A nanobody against an SCP2 domain-containing protein

A methionine projected from a helix at this site on an SCP2 domain-containing protein from Alphaproteobacteria, surrounded by other nonpolar side chains, with charged residues nearby. The binder was a nanobody with three binding loops, CDR1 to CDR3. All structures and outcomes here were computed, and none was measured.

Target sequence: MFLKLVEKDERRETLSEMARYLNTNFIISTIDTEYLVNIEKGSVTTVQEGPFVMPSYNFKLTAPKDEWLKFLQPIPQPGSHDIIAMLRRKVLKFDGDLHPLMSHLLYFKLLLASLRPQEKEI

Starting nanobody: QVQLQESGGGLVQPGGSLRLSCAASGDVSKIDILGWYRQSPGKQRELVATILTFMPPNHVYSVKGRFTISRENAKNAWYLQMNSLKPEDTGVYYCHAYSTDYGDSWGQGTQVTVSS

Numbering runs sequentially along each chain, without an antibody scheme. That methionine was the target's Met102. Every mutation was in the nanobody and was made on the working design, the best so far.

Step 1. Asp32 to Gly (CDR1), Leu52 to Pro (CDR2) and Asp104 to Ser (CDR3) gave a variant predicted to underperform the starting design badly. No reliable pose emerged. Asp32 had formed a salt bridge with target Arg88, Leu52 had rested against target Met102, and Asp104 had been peripheral. Proline may have distorted CDR2, but no mutation was isolated.

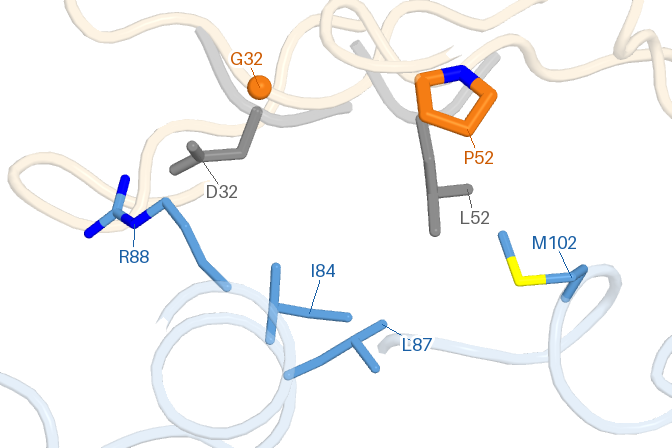
Leu52 to Pro and Asp32 to Gly overlaid on the earlier pose near target Arg88 and Met102, with old side chains gray, new ones orange and target residues blue. The close-ups each come from a single predicted structure, whose polar contacts are dashed; the description keeps to bonds found in a majority of the models.

Step 2. With Asp32 to Gln, plus Tyr98 to Trp and Thr100 to Lys in CDR3, the nanobody was expected to grip far more loosely. It could not be placed with confidence. Tyr98 had hydrogen-bonded to target Asp82 and Lys109, and Thr100 to target His81 and Arg88. Larger side chains may have crowded this region, and lysine brought positive charge toward Arg88.

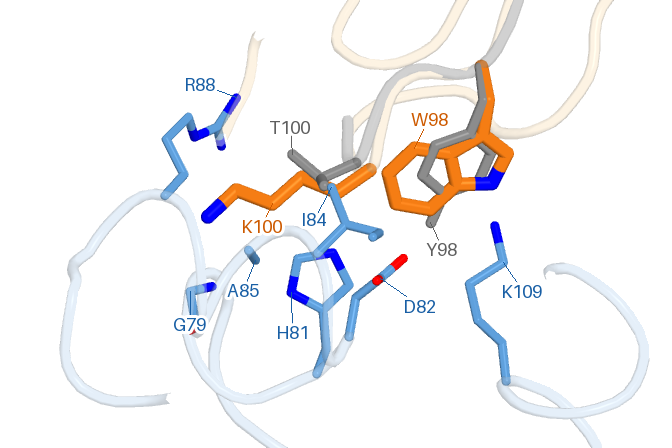
Tyr98 to Trp and Thr100 to Lys overlaid on the earlier pose near target Asp82, Arg88 and Lys109.

Step 3. The Tyr98 to Leu variant performed worse in prediction than the working design. Leucine only grazed target Leu105 and Lys109, losing the hydrogen bonds and the packing against Asp82 and Ile84. The position seemed to need both tyrosine's ring and its hydroxyl.

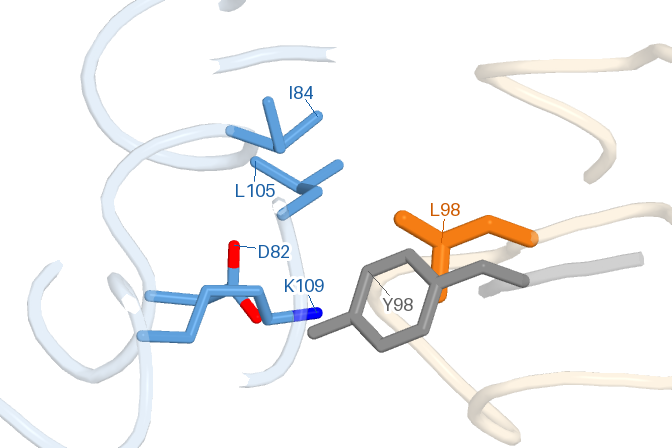
Tyr98 to Leu near target Asp82, Ile84, Leu105 and Lys109.

Step 4. Once Ile33 to Val (CDR1) and Leu52 to Phe were introduced, the modelled interaction strengthened. Phe52 kept the contact with target Met102 and reached Leu87 and Leu98, plausibly covering more nonpolar surface, while Val33 eased off Ile84. The nanobody's Tyr98 shifted its packing from target Lys109 to Leu105, and framework Gln44 met target Tyr21. Both mutations entered the working design.

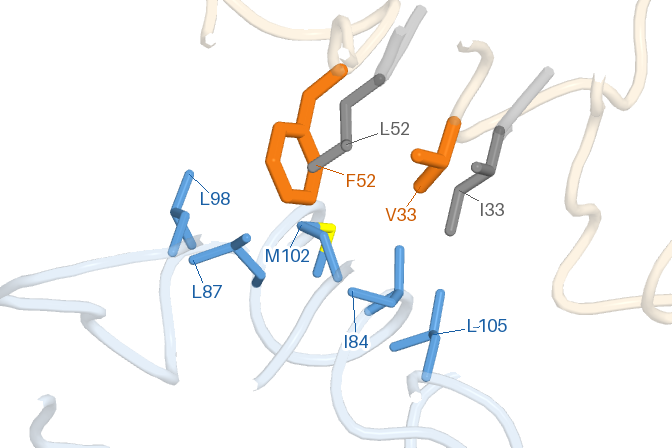
Leu52 to Phe and Ile33 to Val near target Ile84, Leu87, Leu98 and Met102.

Step 5. The nanobody bearing Asp32 to Glu and Tyr98 to Lys was predicted to stick far less well. Its pose was uncertain. Glutamate preserved the charge facing target Arg88, so suspicion fell on the lysine, which replaced a ring lying against target Ile84 and Leu105 with a positive charge close to Lys109.

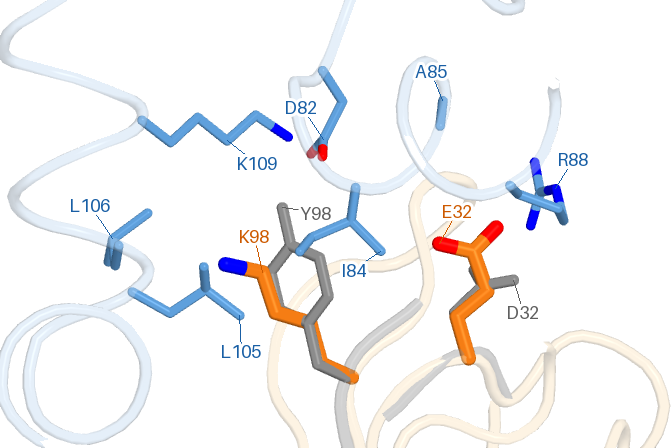
Tyr98 to Lys and Asp32 to Glu overlaid on the earlier pose near target Asp82, Arg88 and Lys109.

Step 6. With Thr50 to Pro and Phe54 to Trp in CDR2, plus Thr100 to Ser, computed binding was much weaker. Pro50 added contact with target Leu98, but Trp54 lost Ile84, and Ser100 lost Asp82, Ile84 and the backbone hydrogen bond to His81. The nanobody's Tyr37 and Phe52 both let go of target Met102. A new salt bridge from its Asp101 to target Arg88 apparently could not compensate.

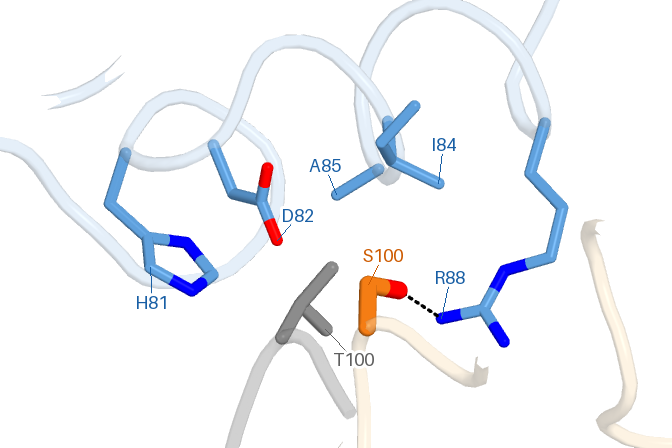
Thr100 to Ser near target His81, Asp82, Ala85 and Arg88.

Step 7. The Ser29 to Pro variant, altered in CDR1, was predicted to outperform the working design. Neither residue touched the target steadily, and the nanobody's Lys30 moved near the like-charged target Arg88, so the contacts did not explain the gain. Proline may have stiffened the loop. It was carried forward.

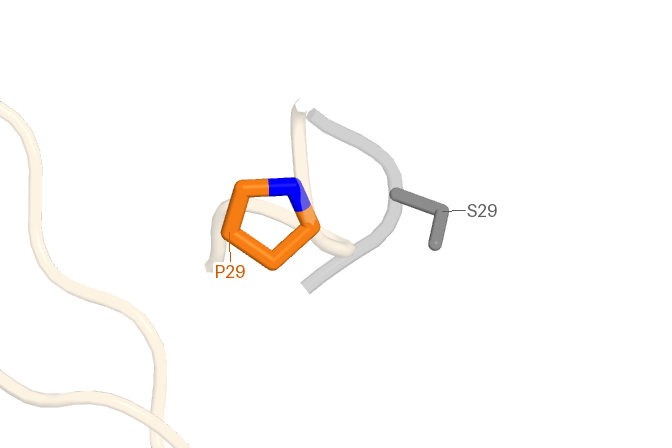
Ser29 to Pro, with the old binder overlaid on the new pose and no target residue close enough to draw.

Step 8. After Phe52 to Asp, the expected grip was far looser. No dependable pose remained. The ring had lain against target Leu87, Leu98 and Met102, where a carboxylate would probably shed water without finding a partner.

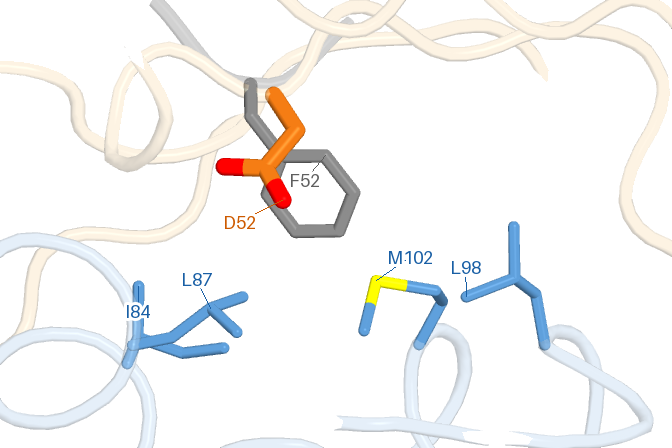
Phe52 to Asp overlaid on the earlier pose near target Leu87, Leu98 and Met102.

Step 9. The Thr100 to Ile variant fared worse than the working design in the model. Isoleucine still packed against target Asp82, Ile84 and Ala85, but the backbone hydrogen bonds that Thr100 by then made to His81 and Lys109 disappeared. Extra bulk probably held the main chain away.

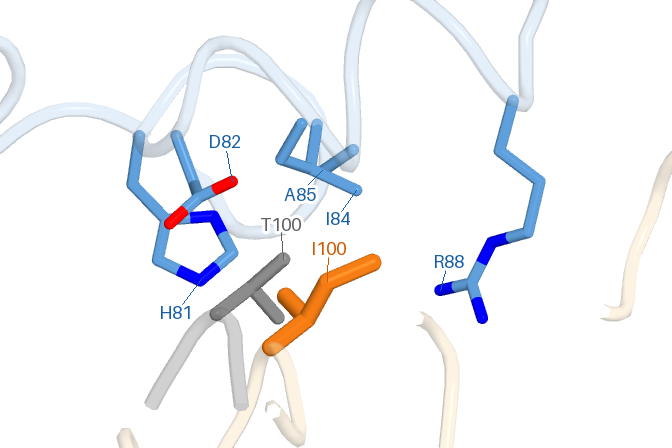
Thr100 to Ile near target His81, Asp82, Ile84 and Ala85.

Step 10. With Thr100 to Tyr, the predicted interaction weakened sharply. The ring lay against target Ala85 and Arg88, and the same backbone bonds were lost. The nanobody's Phe52 left target Leu87 and its Tyr98 left Leu105, suggesting wider displacement, although its Asp104 gained a salt bridge with target Lys109.

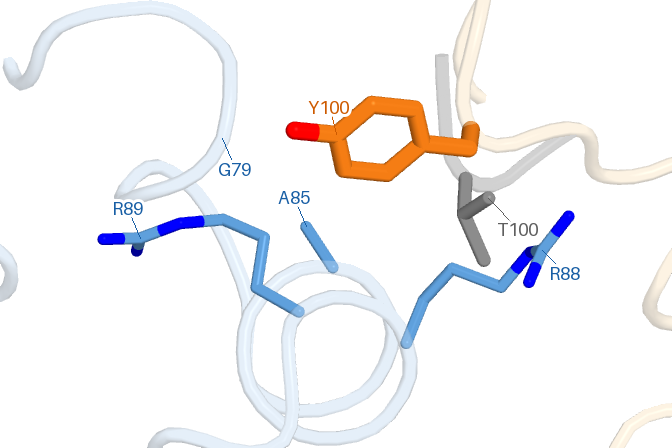
Thr100 to Tyr near target Ala85, Arg88 and Arg89, with the old binder overlaid on the new pose.

Step 11. Carrying Thr50 to Phe, Pro56 to Ser (CDR2) and Thr100 to Ala, the nanobody was predicted to stick better. Threonine at 50 had only brushed target Leu98, whereas phenylalanine packed against Leu98 and Met102. Ala100 packed less than threonine but kept the backbone bonds, and position 56 made no steady contact. The nanobody's Phe52 also reached target Phe94, and its Lys30 withdrew from Arg88. All three mutations were kept, their shares of the credit unknown.

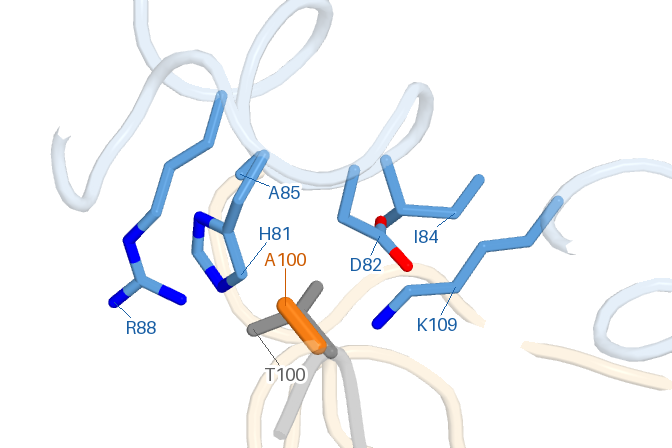
Thr100 to Ala near target His81, Asp82 and Lys109.

Step 12. With Asp32 to Gly, Leu34 to Met (CDR1), Phe50 to Tyr and Asn58 to Lys (CDR2), computed binding was stronger than for the working design. Gly32 gave up the salt bridge to target Arg88, while neighbouring Val33 settled against target Ile84 and Leu105, perhaps helped by glycine's flexibility. Tyr50 kept Met102 but lost Leu98, and positions 34 and 58 had no lasting contact. All four were adopted. The salt bridge thus appeared dispensable in this background.

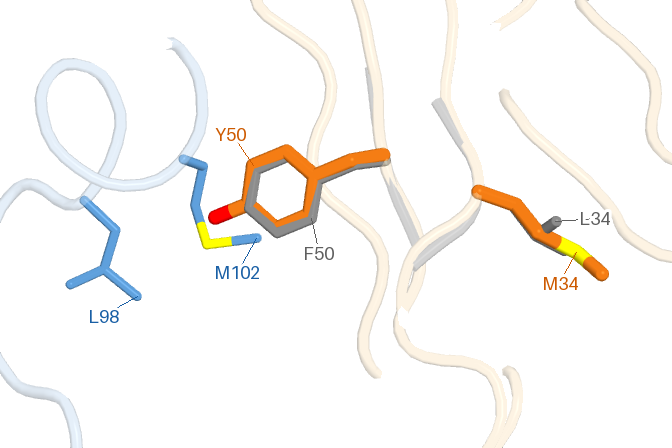
Phe50 to Tyr and Leu34 to Met, with target Leu98 and Met102.

Step 13. The variant with Tyr50 to Leu and Phe54 to Met was predicted to fall far short of the working design. No convincing pose was found. Tyr50 had covered target Met102, and Phe54 had lain across Ile84, Leu87 and Arg88. Both replacements were nonpolar, suggesting that ring shape mattered at one or both positions.

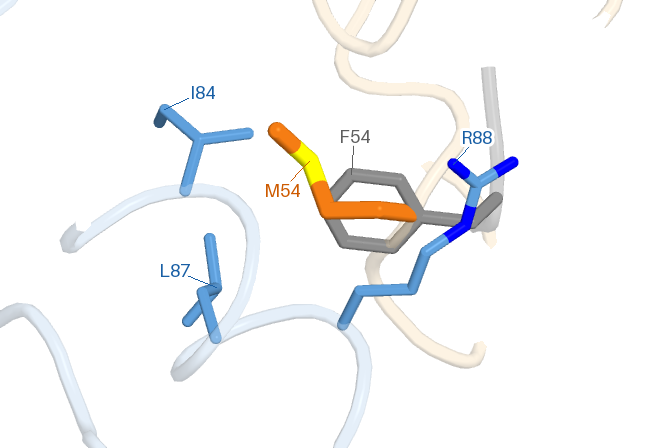
Phe54 to Met overlaid on the earlier pose near target Ile84, Leu87 and Arg88.

Step 14. Phe52 to Met, Phe54 to Asp and Asp104 to Val together loosened the expected grip. Met52 retained the contacts with target Leu87, Phe94 and Met102, and position 104 still just skimmed Leu106. Asp54 lost Ile84 and Arg88 and scarcely reached Leu87, making the missing ring the likeliest cause. The nanobody's His59 replaced its Met55 against target Leu87.

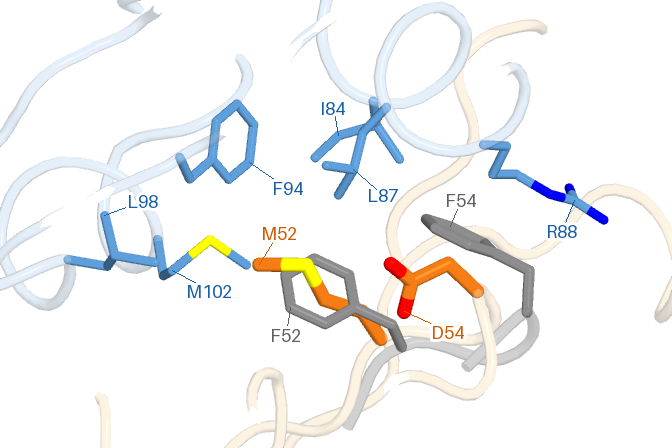
Phe52 to Met and Phe54 to Asp near target Leu87, Arg88, Phe94 and Met102.

Step 15. With Pro29 to Ser, Gly32 to Asp, Tyr50 to Thr and Ala100 to Ser, the variant performed far worse in prediction. Asp32 regained its salt bridge and Ser100 added a hydrogen bond, both to target Arg88, but Ser100 lost the backbone bond to Lys109. Thr50 still touched target Met102, and Ser29 had no steady contact. The nanobody's Val33 came off target Ile84 and Leu105, and its Leu47 lost a backbone bond to His99. Polar gains seemingly did not offset the poorer fit.

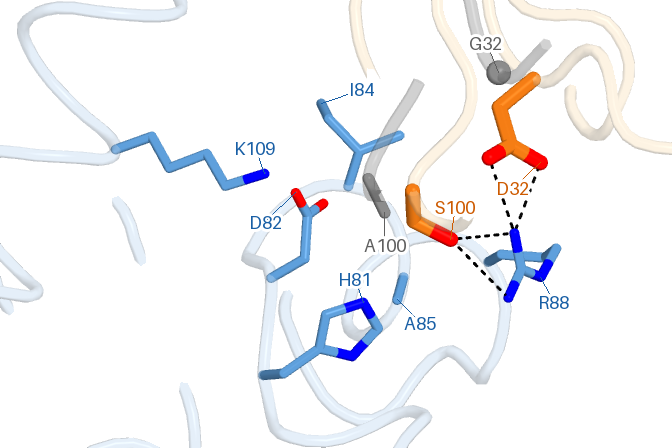
Ala100 to Ser and Gly32 to Asp near target His81, Arg88 and Lys109.

Step 16. After Ile31 to Leu in CDR1, the modelled interaction persisted essentially unaltered. Either isomer only grazed target Arg88, so branching probably mattered little. Ile31 was retained.

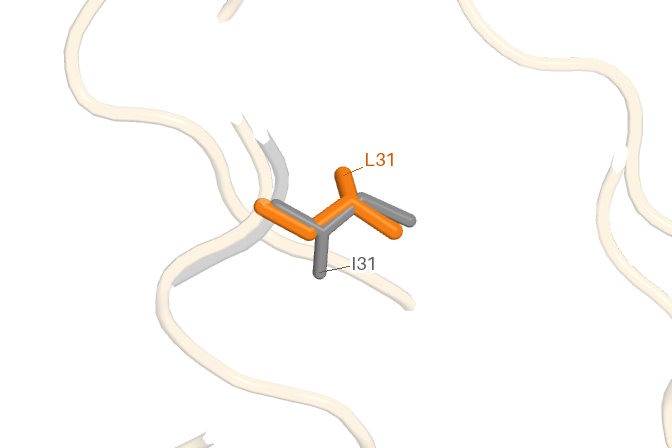
Ile31 to Leu, with no target residue close enough to draw.

The best design came from step 12, combining the mutations kept at steps 4, 7, 11 and 12. It had a confidently modelled interface and was predicted to bind far better than the start.

Final nanobody: QVQLQESGGGLVQPGGSLRLSCAASGDVPKIGVMGWYRQSPGKQRELVAYIFTFMSPKHVYSVKGRFTISRENAKNAWYLQMNSLKPEDTGVYYCHAYSADYGDSWGQGTQVTVSS

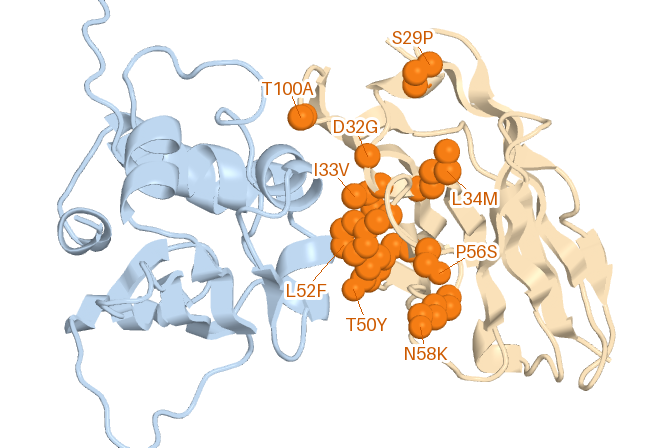
The whole final complex, with the target pale blue, the nanobody pale orange and side chains differing from the start as orange spheres.

The predictions favored broad nonpolar cover of the target's helices. The nanobody's Tyr50 lay on target Met102, Phe52 on Leu87, Phe94 and Met102, Phe54 on Ile84, Leu87 and Arg88, and Val33 on Ile84, Met102 and Leu105. Framework Leu47 and Tyr61 extended the interface to target His99. In CDR3, the models preferred tyrosine at 98, hydrogen-bonding to target Asp82 while packing on Ile84 and Leu105, and alanine at 100, leaving the backbone free to reach His81 and Lys109. Smallness alone was no guarantee there, since both variants containing Ser100 fared poorly. In CDR1, they favored proline at 29 and accepted glycine at 32.

The predictions argued against charge at 52, bulk at 100 and loss of tyrosine at 98. Less certainly, because other mutations came along, they disfavored proline at 50 or 52, replacing Phe54, and trading nonpolar packing for salt bridges to target Arg88.